Reshaping a nanobody against Haze protective factor 1

The target was Haze protective factor 1 from Streptomyces, or possibly one domain of it. The site combined several strands and loops with a little helix, offering the binder, a nanobody, a mix of acidic side chains, exposed backbone and hydrophobic surface.

Target sequence: MSGTVSVDRSIFGLDELRREGEEPRAFWTDLPMEGPPLVVGAGVARVLSKAQSHDVSVAVEVRSGRPEGPGEGFELLGSWRYQTGSGEQMVCTMDGPALTFRLREDSGYVLQVWCRGGDTAAARFEELMGQVFPITDLEEYLFVFTPDG

Starting nanobody: QVQLQESGGGLVQTGGSLRLSCKASGRTSSILYMAWSRQAPGKQREFVASIRWRSGTTYYSGSVKGRFTVSRDNAKETVYLQMNDLKPEDSAVYYCAARARTYVDNTAENKTYWGRGTQVTVSS

Structure prediction before any mutation:
Amino acid sequence: MSGTVSVDRSIFGLDELRREGEEPRAFWTDLPMEGPPLVVGAGVARVLSKAQSHDVSVAVEVRSGRPEGPGEGFELLGSWRYQTGSGEQMVCTMDGPALTFRLREDSGYVLQVWCRGGDTAAARFEELMGQVFPITDLEEYLFVFTPDG
Amino acid sequence: QVQLQESGGGLVQTGGSLRLSCKASGRTSSILYMAWSRQAPGKQREFVASIRWRSGTTYYSGSVKGRFTVSRDNAKETVYLQMNDLKPEDSAVYYCAARARTYVDNTAENKTYWGRGTQVTVSS
Repeated sequence: MSGTVSVDRSIFGLDELRREGEEPRAFWTDLPMEGPPLVVGAGVARVLSKAQSHDVSVAVEVRSGRPEGPGEGFELLGSWRYQTGSGEQMVCTMDGPALTFRLREDSGYVLQVWCRGGDTAAARFEELMGQVFPITDLEEYLFVFTPDG
Repeated sequence: QVQLQESGGGLVQTGGSLRLSCKASGRTSSILYMAWSRQAPGKQREFVASIRWRSGTTYYSGSVKGRFTVSRDNAKETVYLQMNDLKPEDSAVYYCAARARTYVDNTAENKTYWGRGTQVTVSS
């Protein structure tokens, strides 16, 4: 599962579709906008990009075995327990959902988020801002879900 | 598809002002953000300003910050570029662009649509 996410104000995240009767949630209302590059809550996650406004690539994987790193240049942003409710997941910005995928309902996962390019993204963004539109290819993200147990 | 139609270009003296407009049509609900770029003869196209369609967040190149203002009217599906304190180095063809969400085989992709441009000439 992969696609392009248009980062705005340096953030994007993960929201789970809420069941009827549940409180509506979004990563930008439930989680801090500053701080560590990855923060995770119940059915939400917030990723802090190094650039303010640019298109990033995002891939999502669900693995059943012991995780191996995703390859050269990827750095781990964090590793958190992630509990699903509905199982319906959306990678979102404040402009709305960009990607959708499904996990098991009412299930526990370990979520790891990896990024390639983050160490140079801020400087490259500053150089490209004022030159090109759109700004792309600064950061790649991988969300890896491993079932608990 | 998204179509873009610019207007408002022309000749103006140094220190003057112009306002550009860009009307979007077609699948405008897919638009994520709009932008202005410009290209002077013999130079590469350069980014000027952008505005997010839903949030209204704006971004400016350093060369125009404080002099140019981008804005939007979502009901009219139009973005504007107010250009103040114009200088001869602002002379260029100004292009409107829209970055829009599309899907190919359930993969989310983004595509850029460009207008044909409008000429701005700033005389000394």

The site's acidic residues were Asp8, Asp55 and Asp95, and one of its loops carried the hydrophobic pair Phe133 and Pro134. All structures and shifts in binding described here were computed, and none was checked by experiment. Each trial altered the working design, meaning the best sequence up to that point.

Trial 1. R54S and R99N replaced two binder arginines. Arg54 in CDR2 had hydrogen-bonded to the backbone of target Asp95, while Arg99 in CDR3 had formed a salt bridge with target Asp55 and rested on Pro134. The variant was predicted to bind far more weakly and was dropped. It could not be placed reliably on the target. Losing two positive charges at an acidic site may have hurt, but neither change could be blamed alone.

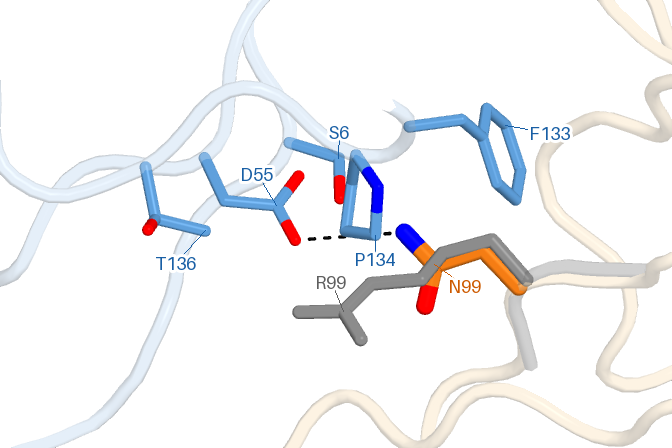
R99N near target Asp55, Phe133 and Pro134, with the old side chain gray, the new one orange and target residues blue. Here and below, any dashes link polar atoms that lie close in one sampled model; the discussion ignores those that don't recur across predictions.

Trial 2. Y59I in CDR2 was paired with R101E in CDR3. Tyr59 had hydrogen-bonded to target Asp8 and the Arg9 backbone while lying against Gln52, Ser53 and Met129, and Arg101 had leaned on target Ala98. The pair scored far below the working design. Both new side chains only grazed the target, and framework Phe47 lost its backbone hydrogen bond to target Gln131. Isoleucine lacks tyrosine's reach and hydroxyl, and glutamate probably suited the acidic surface poorly.

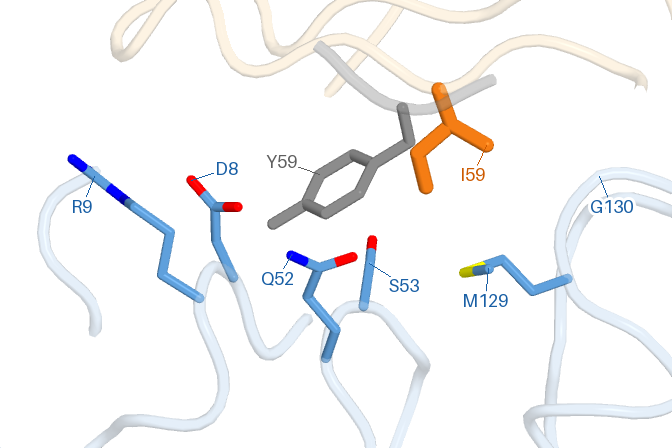
Y59I among target Asp8, Arg9, Ser53 and Met129.

Trial 3. Y59K exchanged the same hydrogen-bonding tyrosine for lysine, and E109Y replaced a CDR3 glutamate that had brushed target Thr4. Predicted binding was far weaker, with no dependable model of the complex. Although lysine could in principle pair with target Asp8, it may have been a poor substitute for a ring that both packed and positioned a hydroxyl.

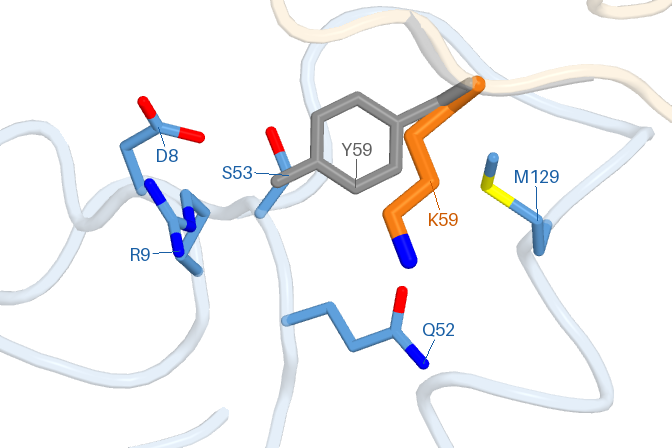
Y59K laid onto the earlier design's pose, beside target Asp8, Arg9 and Ser53.

Trial 4. R52D and A108L came next. Arg52 in CDR2 had formed salt bridges with target Asp8 and Asp95 and hydrogen bonds with Ser6, Val7 and Ser53, while Ala108 in CDR3 had paired backbone to backbone with target Thr4. This variant scored far below the working design, and its position on the target was uncertain. An aspartate between two target aspartates would be expected to repel them, though the leucine's share was unknown.

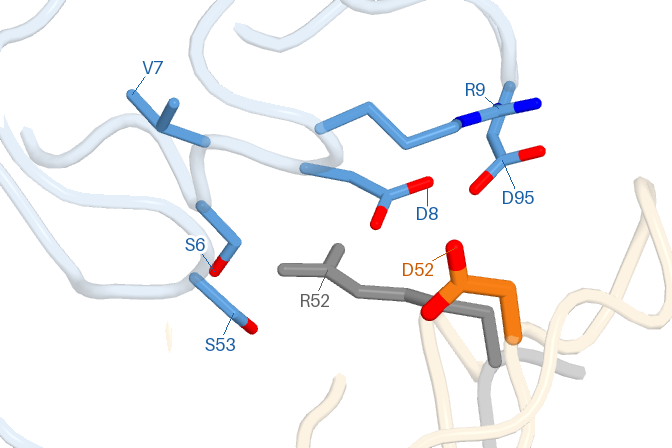
R52D with target Ser6, Asp8, Ser53 and Asp95.

Trial 5. T107S and T112V altered two CDR3 threonines, the first skimming target Ser2 and Gly3 and the second sitting against target Phe133. The nanobody was predicted to bind much more weakly. No trustworthy pose emerged, and the earlier contacts did not explain so large a loss from such mild changes.

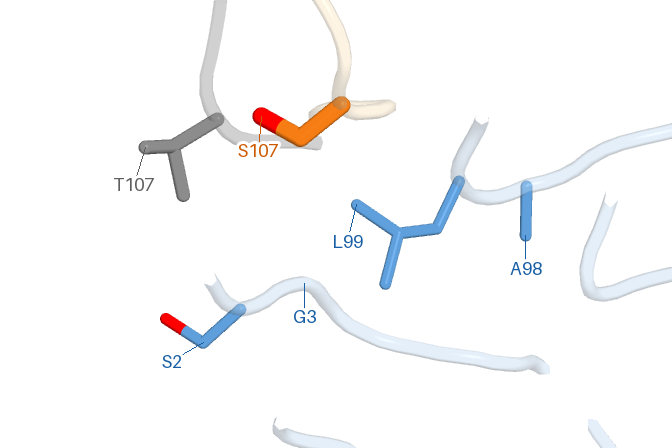
T107S near target Ser2, Gly3, Ala98 and Leu99.

Trial 6. N110R and T112D put charges into CDR3. Asn110 had touched target Thr4 and hydrogen-bonded to Asp55, and Thr112 had flanked target Phe133. The result scored far below the working design and gave no reliable contacts. Arginine may have been too long for the asparagine's place, and aspartate may have been costly to bury beside an aromatic ring.

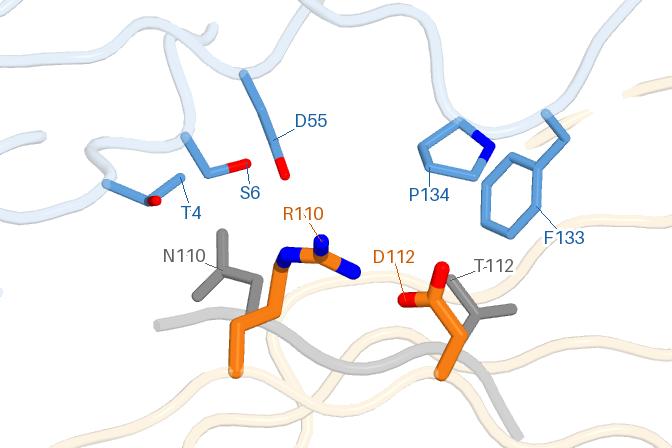
N110R and T112D laid onto the earlier design's pose, with target Thr4, Asp55 and Phe133.

Trial 7. Y33F removed the hydroxyl from a CDR1 tyrosine lying against target Phe133, and R101I replaced the arginine on target Ala98. Together they were predicted to weaken binding greatly, and the bound arrangement was unresolved. Both changes stripped polar groups from a partly polar interface, which was one possible cause.

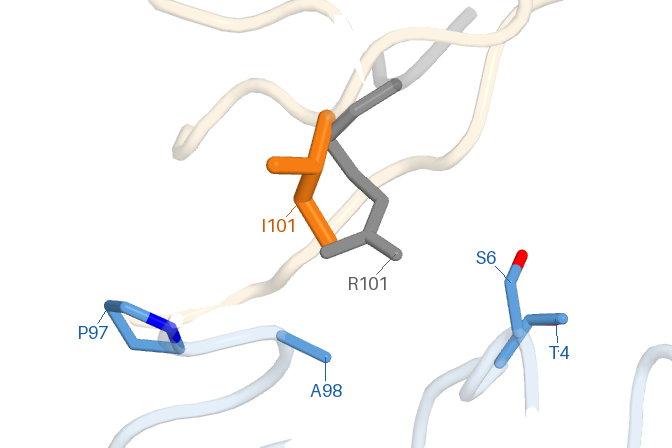
R101I near target Pro97 and Ala98.

Trial 8. L32D changed a CDR1 leucine in light contact with target Ser6 and Asp95, while R99Y changed the arginine paired with target Asp55. The variant scored far below the working design. Without a credible pose the reasons stayed tentative: the new aspartate may have repelled target Asp95, or the tyrosine may have crowded target Pro134.

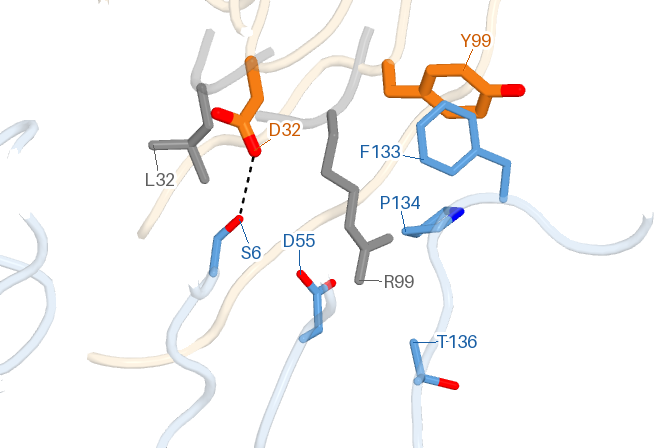
R99Y and L32D with target Ser6, Asp55 and Pro134.

Trial 9. R52Y and Y59E replaced two CDR2 partners of target Asp8, one salt-bridged to it and the other hydrogen-bonded. Binding was predicted to be far weaker, and the complex could not be modelled with confidence. Removing a positive charge while adding a negative one probably made this loop a poor match for the aspartate.

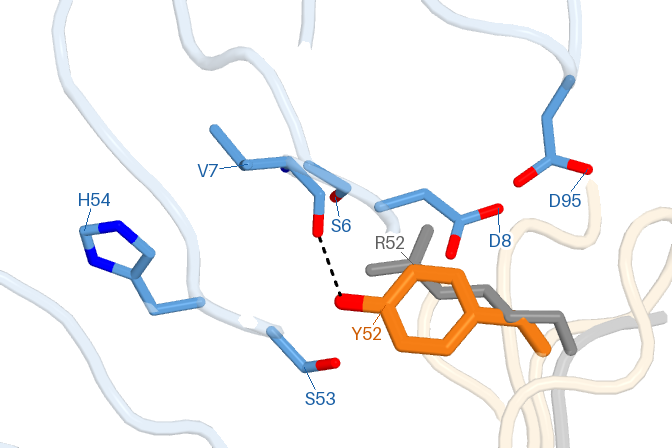
R52Y among target Ser6, Asp8, Ser53 and Asp95.

Trial 10. A35Y enlarged a CDR1 alanine touching target Phe133, and R99H replaced the arginine at target Asp55 and Pro134. This pair scored below the working design. Tyr35 met target Phe133 and Pro134 and hydrogen-bonded to the Phe133 backbone, while His99 hydrogen-bonded to target Asp55. Despite further gains nearby, binder Phe47 lost its bond to target Gln131 and binder Arg52 lost part of its hold on target Ser6. The added bulk may have nudged the nanobody out of register.

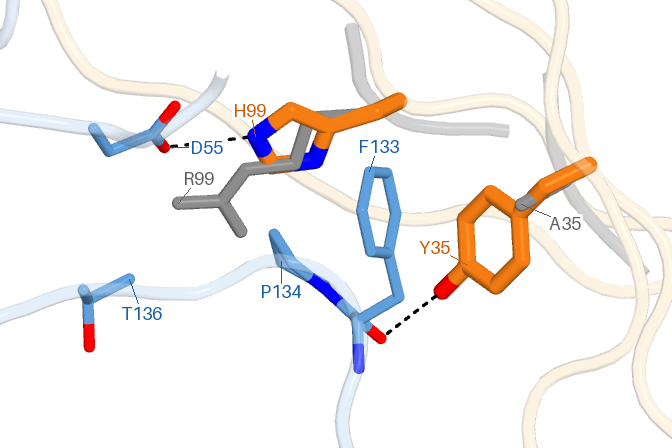
R99H and A35Y beside target Asp55, Phe133 and Pro134.

Trial 11. Y103I and N106G changed CDR3, where Tyr103 had brushed target Pro97 and Ala98 and Asn106 had brushed target Met1. Predicted binding was essentially unchanged, so the starting sequence remained the working design. Neither new residue kept a steady contact, although binder Thr57 gained a hydrogen bond to target Arg9. The two original side chains probably contributed little.

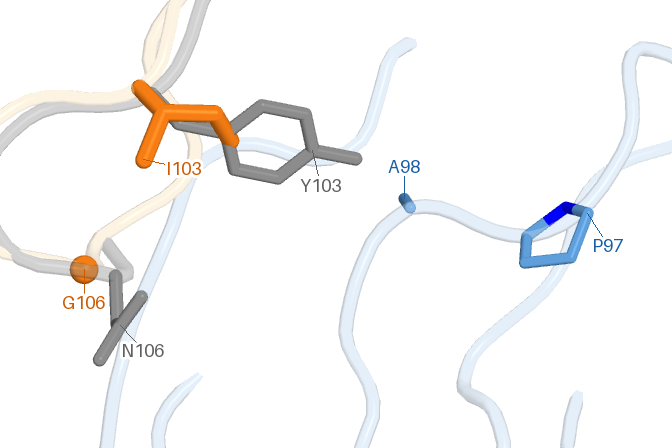
Y103I and N106G with target Pro97 and Ala98.

Trial 12. Y33E replaced the tyrosine against target Phe133, and E109R reversed the charge of the glutamate near target Thr4. The variant was predicted to bind more tightly and became the working design. Glu33 still lay against target Phe133, while Arg109 made no lasting contact. Binder Leu32 and Arg101 gained contacts with target Asp95, and Arg99 with target Phe133. In exchange, binder Phe47 and Tyr59 lost bonds to the target backbone, and binder Ala97 left Phe133. A small resettling or longer-range attraction from Arg109 may have helped, but the contacts gave no clear answer.

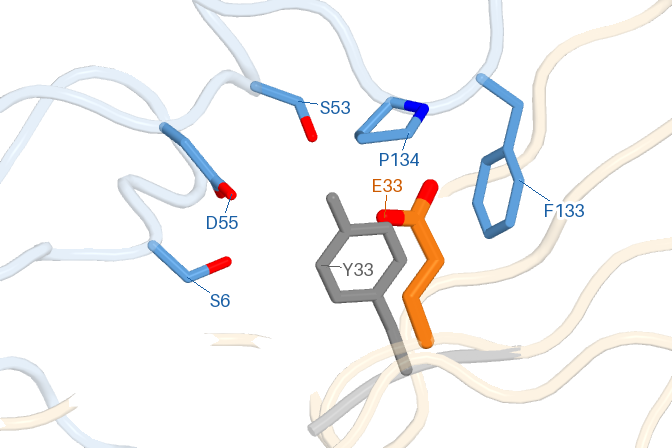
Y33E near target Ser53, Asp55 and Phe133.

Trial 13. T57Y replaced a CDR2 threonine that by now only grazed target Asp8 and Arg9, and D105G removed a CDR3 aspartate with no steady partner. The pair scored above the working design, and both changes were kept. Tyr57 lay against target Arg9, Gly105 stayed free of stable contacts, and binder Phe47, Tyr59 and Ala97 recovered what they had just lost. Aromatic rings pack well against arginine, a plausible source of the gain, though shedding a negative charge could also have helped.

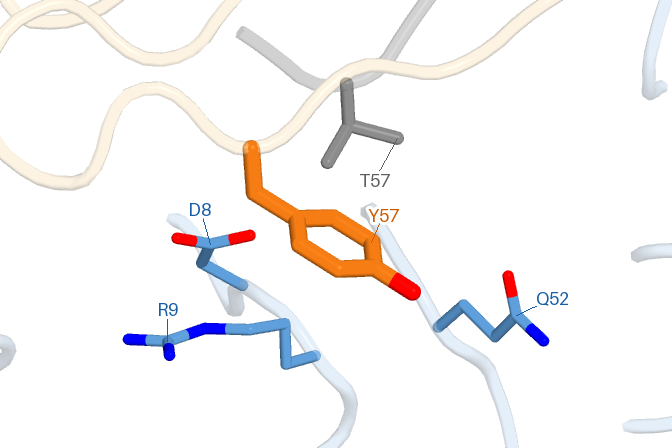
T57Y with target Asp8, Arg9 and Gln52.

Trial 14. R99N was combined with A108V. Arg99 had been salt-bridged to target Asp55, hydrogen-bonded to Ser6 and pressed against Phe133 and Pro134, while Ala108 had made backbone bonds to target Thr4 and Ala98. Tighter binding was predicted, and both changes were carried forward. Asn99 hydrogen-bonded to target Asp55 and kept the loop packing, and Val108 kept the bond to target Thr4 while reaching Leu99. Binder Phe47, Asn110 and Thr112 also gained contacts, suggesting a snugger fit. The salt bridge was evidently dispensable here, so the loss in trial 1 may have reflected R54S or the different background.

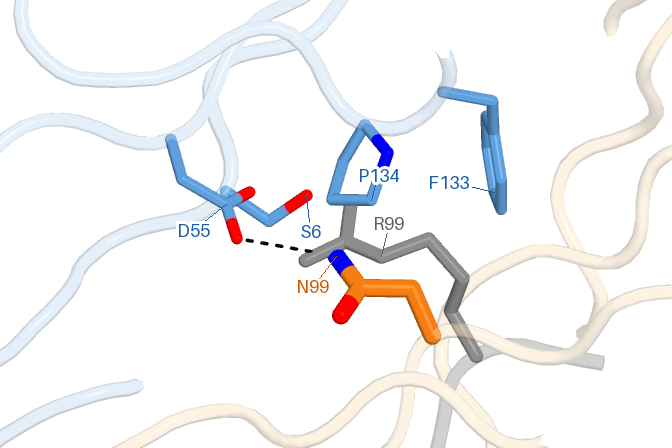
R99N among target Ser6, Asp55, Phe133 and Pro134.

Trial 15. A97L and N99F enlarged two CDR3 residues that touched target Phe133, the asparagine also bonding to target Asp55. The variant scored far below the working design and was set aside. It had no convincing pose. The larger side chains probably overfilled the space around target Phe133, and phenylalanine's side chain could not supply the hydrogen bond.

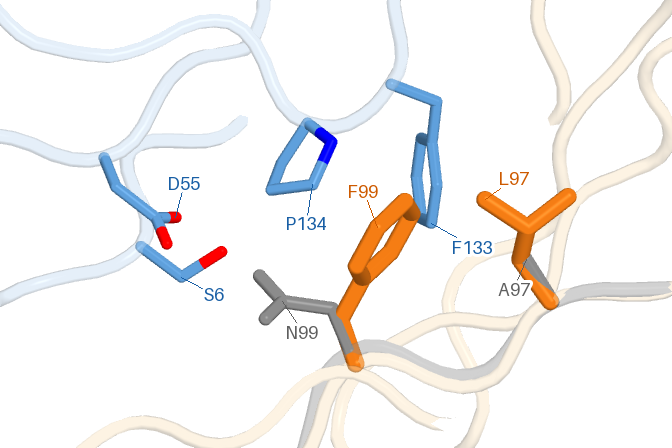
N99F and A97L laid onto the earlier design's pose, with target Asp55, Phe133 and Pro134.

The best design came from trial 14 and carried Y33E, T57Y, R99N, D105G, A108V and E109R. It was predicted to bind far more tightly than the starting nanobody, with a confidently modelled interface.

Final nanobody: QVQLQESGGGLVQTGGSLRLSCKASGRTSSILEMAWSRQAPGKQREFVASIRWRSGYTYYSGSVKGRFTVSRDNAKETVYLQMNDLKPEDSAVYYCAANARTYVGNTVRNKTYWGRGTQVTVSS

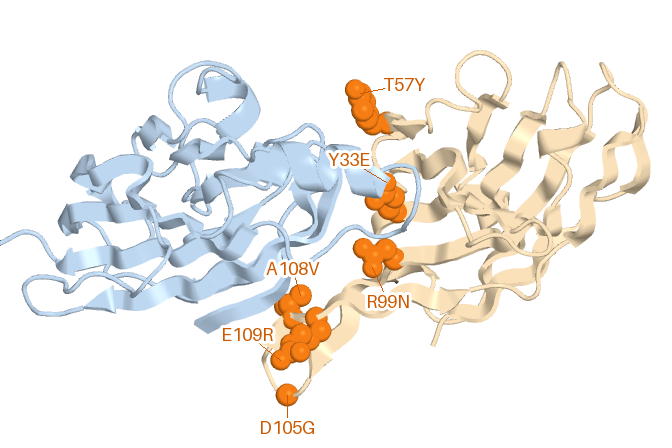
The final complex, with the target pale blue, the binder pale orange and side chains that differ from the start as orange spheres.

The predictions favored a close-fitting cradle for target Phe133, built from binder Glu33, Ala35, Phe47, Ala97, Asn99 and Thr112. Positions 35 and 97 did best small, and position 99 with a polar, nonaromatic side chain able to reach target Asp55. In CDR2, they favored Arg52 between target Asp8 and Asp95, Tyr59 bonded to Asp8, and an aromatic ring at 57 against target Arg9. In CDR3, they favored a modest hydrophobic residue at 108, backbone-paired with target Thr4, and Asn110 bonded to target Asp55. Because changes always came in pairs, each preference remained an inference. On that footing, the things to avoid were acidic residues facing target Asp8 or Asp95, replacements for binder Arg52 or Tyr59, and extra bulk around target Phe133.